Side-chain chemistry in a minibinder for a GrxA family glutaredoxin

How does a small protein hold on to a surface that is part oily, part charged and part bare backbone? Our target, a GrxA family glutaredoxin from Gammaproteobacteria, poses that problem. Along one helix, leucines and a tyrosine lie among charged side chains, and a nearby strand offers both hydrophobic residues and peptide groups able to hydrogen bond. A binder has to cover the nonpolar surface without stranding polar groups away from water.

Target sequence: MFTVIFGRSGCPYCVRAKELAEKLKHERNDFDYNYVDIQAEGITKADLAKKAGKPVETVPQIFID

Starting minibinder, 82 residues: MKHYGVDFEFKSGSKKLHDDIIKLAKKLSNGDMQVLFELKNSLAFFMRTKYSESELDRIFSKLVKKHGAQGEIFIFEADVNQ

A model of the two together, with the target as the first chain:
Amino acid sequence: MFTVIFGRSGCPYCVRAKELAEKLKHERNDFDYNYVDIQAEGITKADLAKKAGKPVETVPQIFID
Amino acid sequence: MKHYGVDFEFKSGSKKLHDDIIKLAKKLSNGDMQVLFELKNSLAFFMRTKYSESELDRIFSKLVKKHGAQGEIFIFEADVNQ
């Protein structure tokens, strides 16, 4: 299972999502994730909406393949 | 409907506490929940529900207290896309 978390600094929910993903990576051999800082990478709500196939208003956005 | 990650950390967990939490989460989500991992003192899942974060915190905290357990509950809202 591969997961991508889109978040930003100063986002408490993004911190909690990343912390949970770290625990999963530690506890499960079948889990890996990548964390993408949308501010650092210049990613917009429109970019996320295109990826999600629906309107996006908030972070974190979690994509599970 | 809102999508949450819910992460429990206990000082002294038990199977009965974990089972009751999962049963409650299934009820609150009409079965739309996924256990992510379960250890002796740790339990985490995703769930979709109509309840707010504050309502979930209150409901789960009451159950934990009813068991006489001590722990922390971390709840975060996220859009989970599959």

Nothing here rests on a binding measurement; every structure and outcome is computed.

At the start, binder L36 and F37 in strand 2 and F76 in strand 4 rest against the target helix, while the binder's tail loop runs beside the target strand. Each candidate is made from the incumbent, the best design so far, and compared with it. A change is carried forward only if its candidate takes over.

What does E77D+N81L do to the binder's affinity for the target? Prediction: affinity decreases. Binder E77, in strand 4, lies against target Y13. In the tail, binder N81 hydrogen bonds to target K54 and Q61 and pairs its backbone with target I62 and I64. The candidate cannot be placed reliably, so its contacts are unknown, and this pair alone cannot tell us which change is responsible.

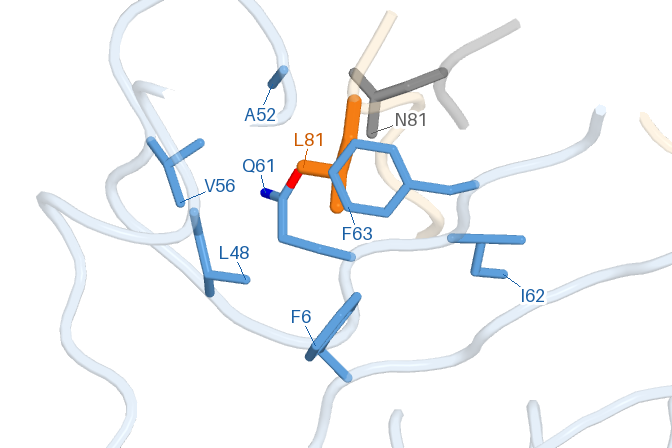
N81L overlaid on the incumbent's pose, with the old side chain gray, the new one orange and target residues, including Q61, I62 and F63, blue. In every panel, a dashed line is a polar contact in that particular model; only those that persist from model to model count as bonds in the text.

If I75W+A78F goes into the binder, is the complex more or less stable? Prediction: much less stable. Binder I75, in strand 4, makes a backbone hydrogen bond to target R16, and A78, in the tail, nestles against target P60 and I62. Two large rings may be more than this area can hold, but there is no dependable model of the complex to check.

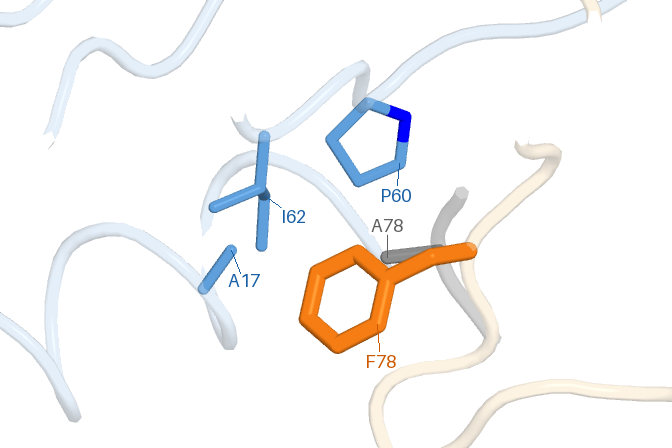
A78F overlaid on the incumbent's pose, beside target A17, P60 and I62.

Does N81E make the binder less effective at binding? Prediction: yes, less effective. Glutamate preserves the tail's backbone pairing and its contact with target F63, and forms a salt bridge with target K54. It gives up asparagine's side-chain hydrogen bonds to target Q61 and the I62 backbone. An amide can donate hydrogen bonds and a carboxylate cannot, which probably matters in this pose.

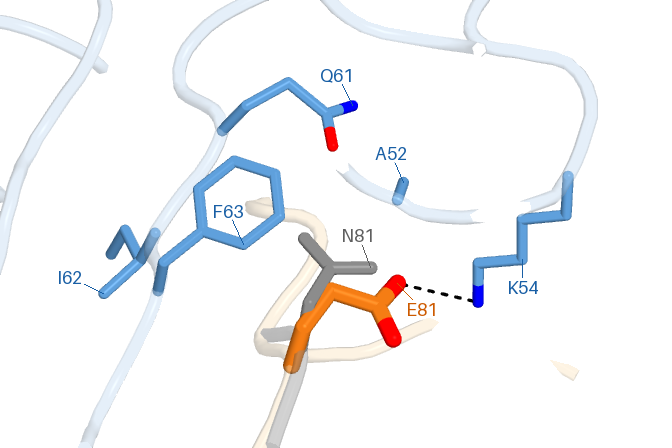
N81E among target K54, Q61, I62 and F63.

How does E77D alone affect affinity? Prediction: affinity falls sharply. Aspartate keeps the charge but is one methylene shorter, so it may fail to reach target Y13, although its position is uncertain. The change does harm by itself, then. The contacts do not explain why the earlier pairing with N81L suffers less.

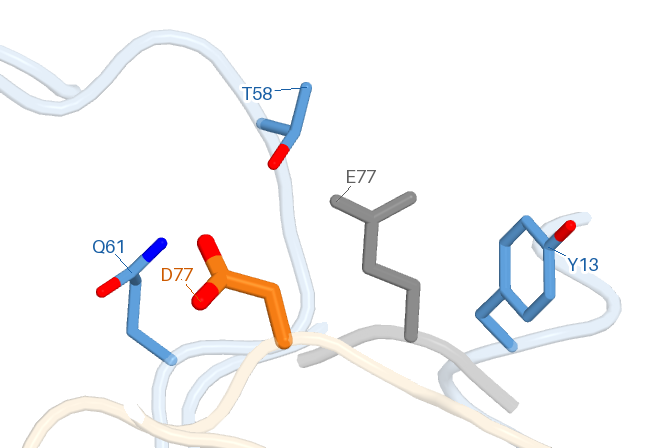
E77D near target Y13, T58 and Q61.

With L36D in the binder, would the complex be more or less stable? Prediction: far less stable. Binder L36 covers target L20 and L24, and its backbone hydrogen bonds to target R28. With aspartate, no convincing arrangement emerges. A likely reason is that a carboxylate pays heavily to shed water, and two leucines offer it nothing in return.

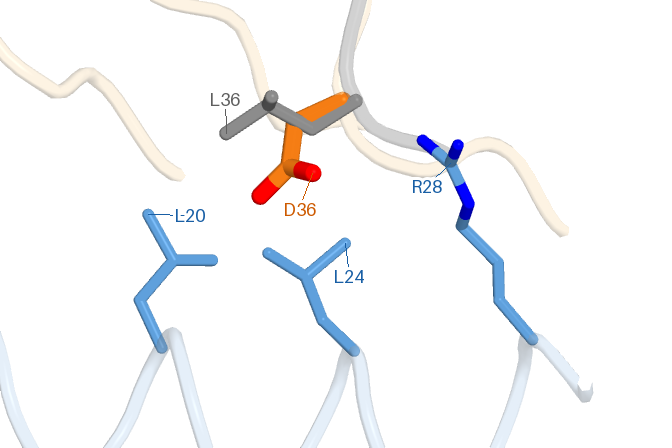
L36D overlaid on the incumbent's pose, with target L20, L24 and R28.

Does Q34M+A78L leave the binder less effective? Prediction: yes, much less effective. Binder Q34, in strand 2, only grazes target M1, whereas A78 sits directly on target P60 and I62. Crowding at 78 is again a reasonable suspicion, but the changes come together and the new geometry is unresolved.

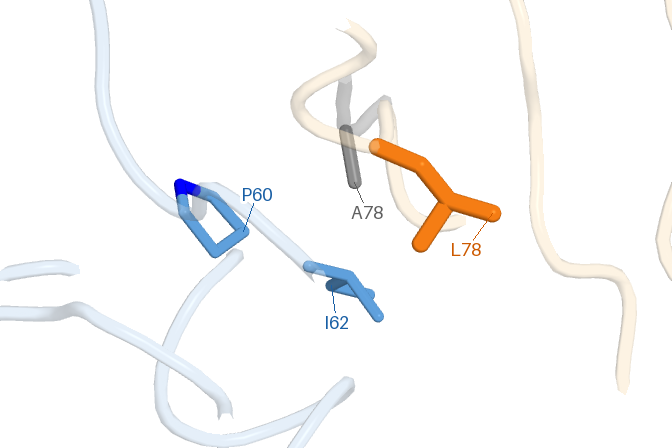
A78L overlaid on the incumbent's pose, next to target P60 and I62.

What is the effect of Q82W on affinity? Prediction: affinity decreases. Q82 ends the binder's tail and just brushes target I64. Tryptophan offers more nonpolar surface, yet this candidate has no well-defined position on the target. So faint an original contact does little to explain the loss.

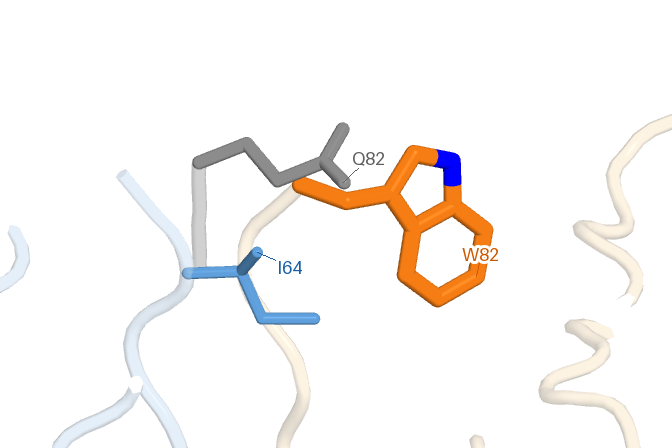
Q82W beside target I64.

Would A78V make the complex more or less stable? Prediction: less stable. Valine still touches target P60 and I62, but two hydrogen bonds vanish elsewhere: binder S42 to target K23, and the binder I75 backbone to target R16. Here position 78 changes alone, and the result suggests that even modest extra bulk nudges the binder out of place. The phenylalanine and leucine candidates fit that reading.

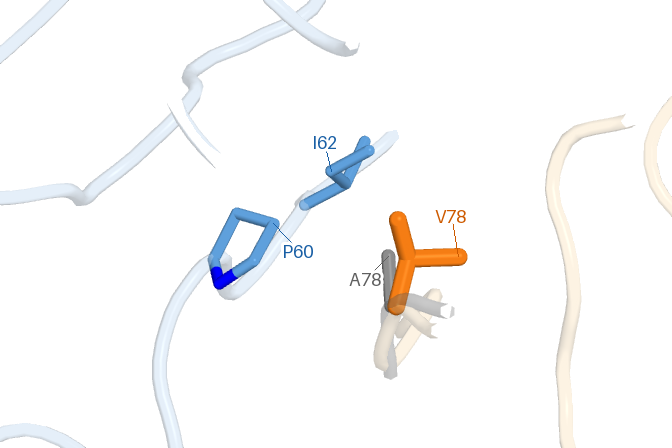
A78V with target P60 and I62.

Does D79T render the binder less effective? Prediction: no, far more effective. In the tail, binder D79 pairs its backbone with target P60 and I62 and hydrogen bonds to target Q61. T79 pairs instead with I62 and I64 and leans on F63, so the tail has slid two residues along the target. Threonine is branched at its beta carbon and favors extended backbone, which may suit this alignment.

The shift in pose reaches beyond the tail. Binder F37 now touches target E27, binder E72 forms a salt bridge with target R16, and the binder I75 backbone bonds to target Y13. Binder D7 loses its salt bridge to target K23, and binder E53 leaves target Y13. This candidate replaces the starting design as the incumbent.

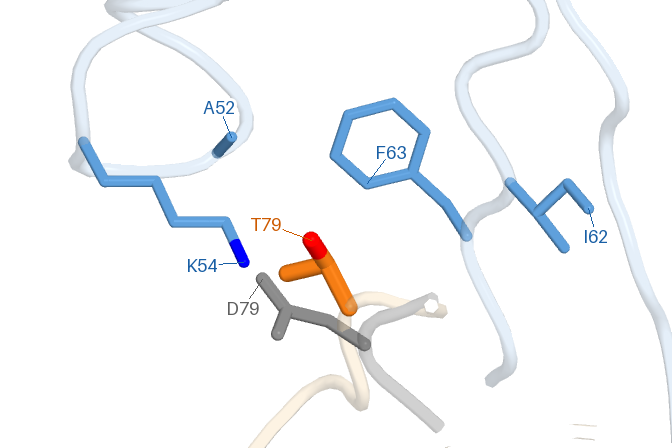
D79T with the old binder overlaid on the new pose, near target K54, I62 and F63.

What happens to affinity with I75K? Prediction: it drops steeply. The backbone hydrogen bond from binder 75 to target Y13 disappears, and lysine finds no lasting partner. Binder F76 also comes off target Y13, and binder F37 off target E27. Even a backbone contact can depend on its side chain, perhaps here because isoleucine holds strand 4 in shape.

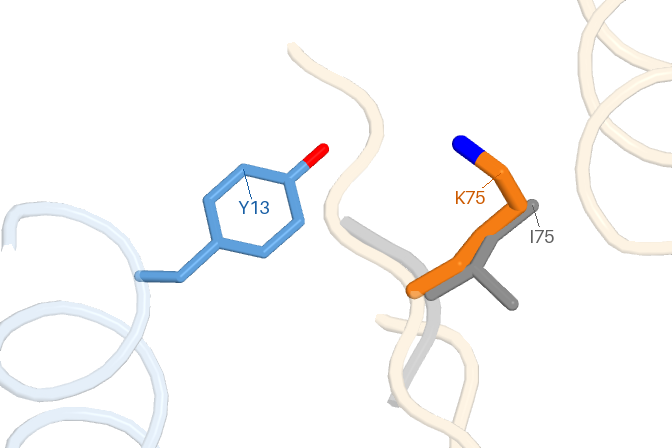
I75K beside target Y13.

If we introduce F37L, is the complex more or less stable? Prediction: more stable. Leucine keeps strand 2 against target K23, L24 and E27 while letting go of L20. Next door, binder L36 gains target M1, though the salt bridge from binder E72 to target R16 is lost. The smaller side chain may let the strand settle more comfortably. The incumbent now carries F37L+D79T.

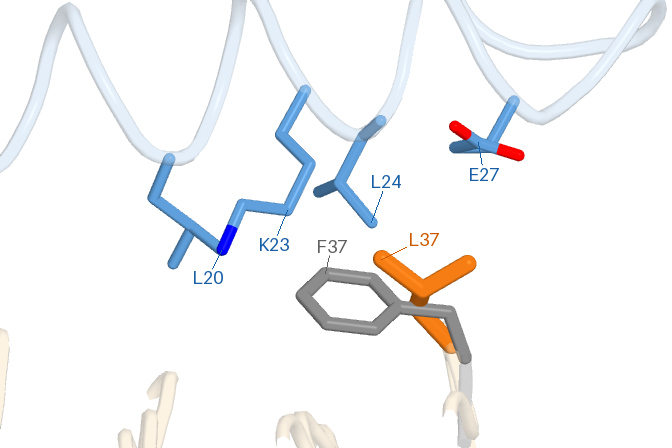
F37L among target L20, K23, L24 and E27.

Is the binder less effective with A44I? Prediction: no, about equally effective. Binder A44, in strand 3, scarcely reaches target L20, while isoleucine contacts both L20 and L24. The added hydrophobic contact brings no clear benefit, so the incumbent keeps its alanine.

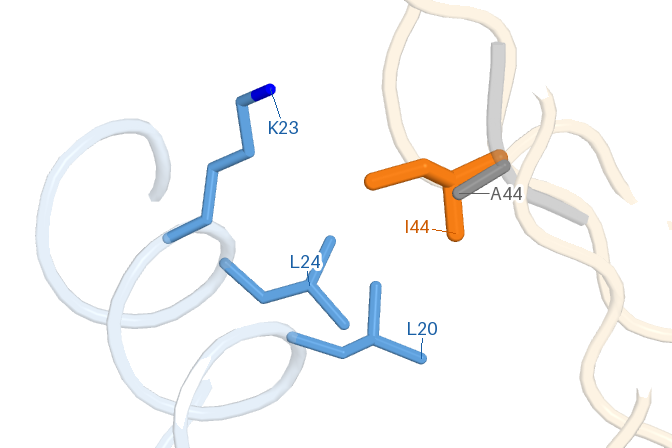
A44I with target L20, K23 and L24.

How does affinity respond to D7V? Prediction: it decreases greatly. At this position in binder strand 1, both side chains touch target L20. The incumbent already lacks the D7 salt bridge to target K23, so we cannot blame its loss. Elsewhere, binder E9 and F74 gain contact with target L20, and binder F76 trades target R16 for P60. That rearrangement may be the cost, but the local contacts give no clear cause.

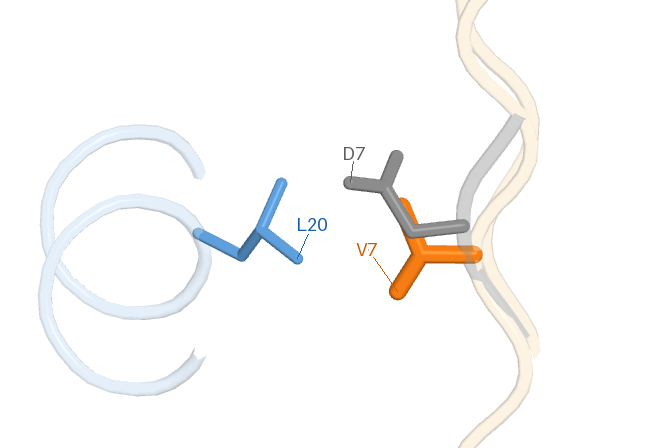
D7V next to target L20.

Would the complex be more or less stable with L36Y? Prediction: much less stable. Tyrosine retains contact with target L24 and the backbone bond to target R28, but loses M1. In binder strand 4, I75 and F76 part from target Y13, and F76 also from target R16. New contacts from binder E72 to target R16 and binder F74 to target A17 apparently fail to compensate. Taken with L36D, this suggests that the position needs a nonpolar side chain of moderate size.

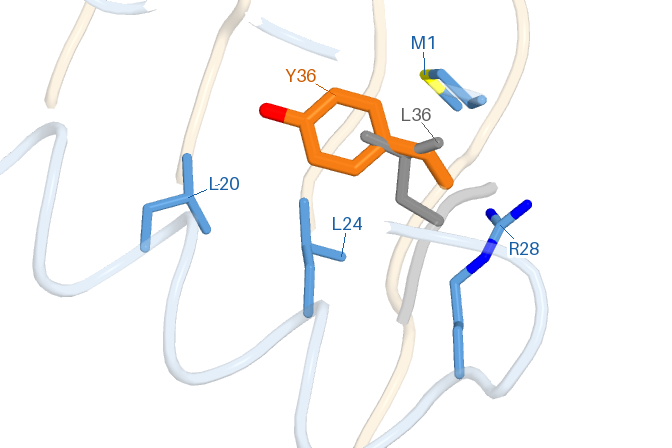
L36Y among target M1, L20, L24 and R28.

Does G5L+F46L make the binder less effective? Prediction: no, more effective. Binder G5, in strand 1, has no persistent contact, whereas L5 reaches target I62 and I64. In strand 3, L46 touches target I64 as F46 does, and binder D7 regains its salt bridge to target K23. Trimming one side chain may make room for the other, though neither change can be credited alone. Both join the incumbent.

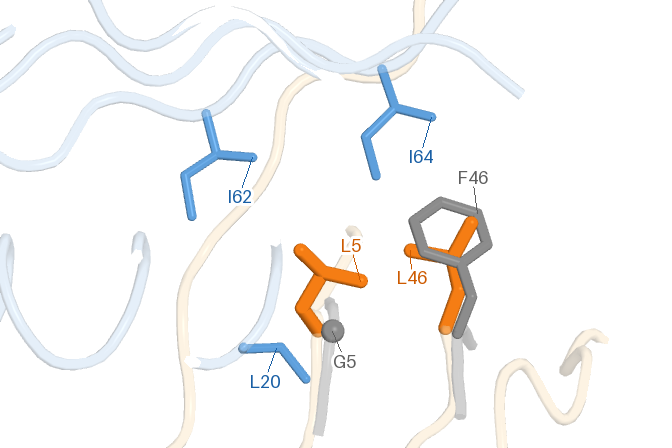
G5L+F46L with target L20, I62 and I64.

What does L39D+N81L do to affinity? Prediction: there is no discernible effect. In strand 2, binder L39 rests on target E27, a contact aspartate does not maintain, possibly because like charges repel. The salt bridge from binder D7 to target K23 also goes. Binder L81 keeps the backbone bond to target I64 and adds contact with F63. The effects may cancel or may all be small, and the incumbent stays.

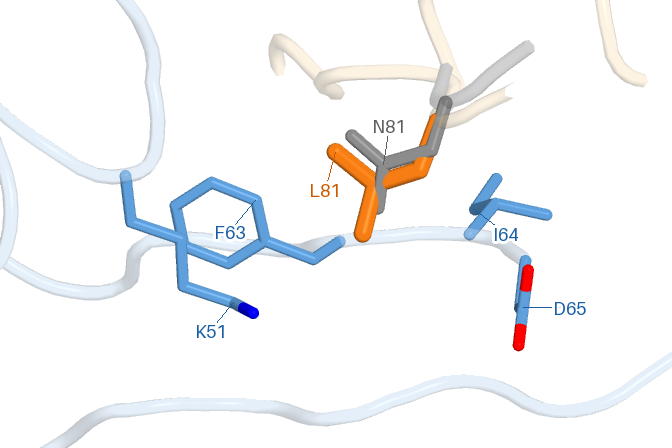
N81L near target K51, F63, I64 and D65.

If N81Q goes into the binder, is the complex more or less stable? Prediction: about equally stable. Glutamine likewise keeps the backbone bond to target I64 and adds contact with F63, without displacing the incumbent. With the tail shifted, binder N81 bonds only through its backbone, which may be why the position seems more tolerant than in the starting pose.

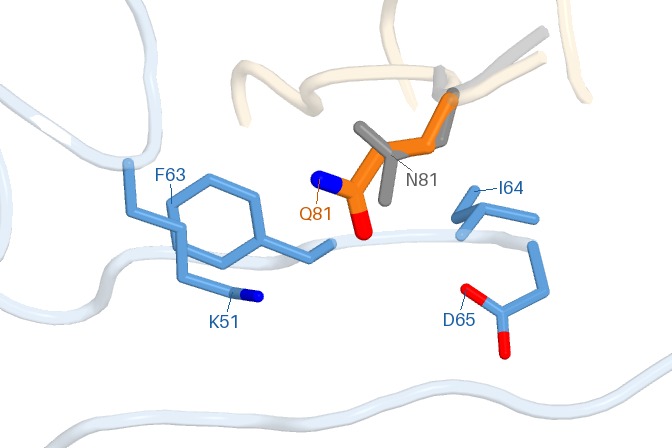
N81Q near target K51, F63, I64 and D65.

The best design of the series carries G5L+F37L+F46L+D79T. It is predicted to bind far better than the start, and its interface is modelled with confidence.

Its sequence: MKHYLVDFEFKSGSKKLHDDIIKLAKKLSNGDMQVLLELKNSLAFLMRTKYSESELDRIFSKLVKKHGAQGEIFIFEATVNQ

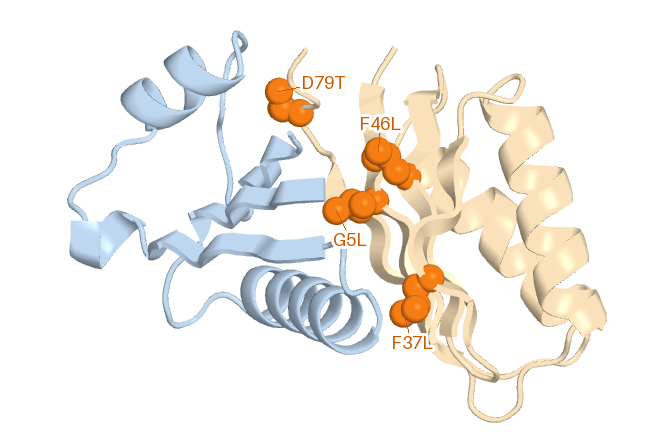
The whole final complex, with the target pale blue, the binder pale orange and the side chains that differ from the start as orange spheres.

So what does this target want from a binder? Along the target strand, the predictions favor an extended tail paired with target I62 and I64, with threonine at binder 79 against target F63. Leucines at binder 5 and 46, favored as a pair, help cover the same two isoleucines. On the target helix, they favor leucines at binder 36 and 37 around target L24, and isoleucine at 75 with its backbone bonded to target Y13. Binder F76 spans helix and strand, although it is never varied, and binder D7, E9 and S42 supply polar partners for target K23.

The predictions argue against aspartate or tyrosine at binder 36, lysine at 75 and valine at 7. In the starting pose, they also disfavor enlarging binder A78, shortening E77, placing glutamate at 81 or ending in tryptophan. Extra contact at binder 44 or 81 earns nothing evident. Overall, they favor side chains sized to cover the hydrophobic patches while leaving the backbone hydrogen bonds in place.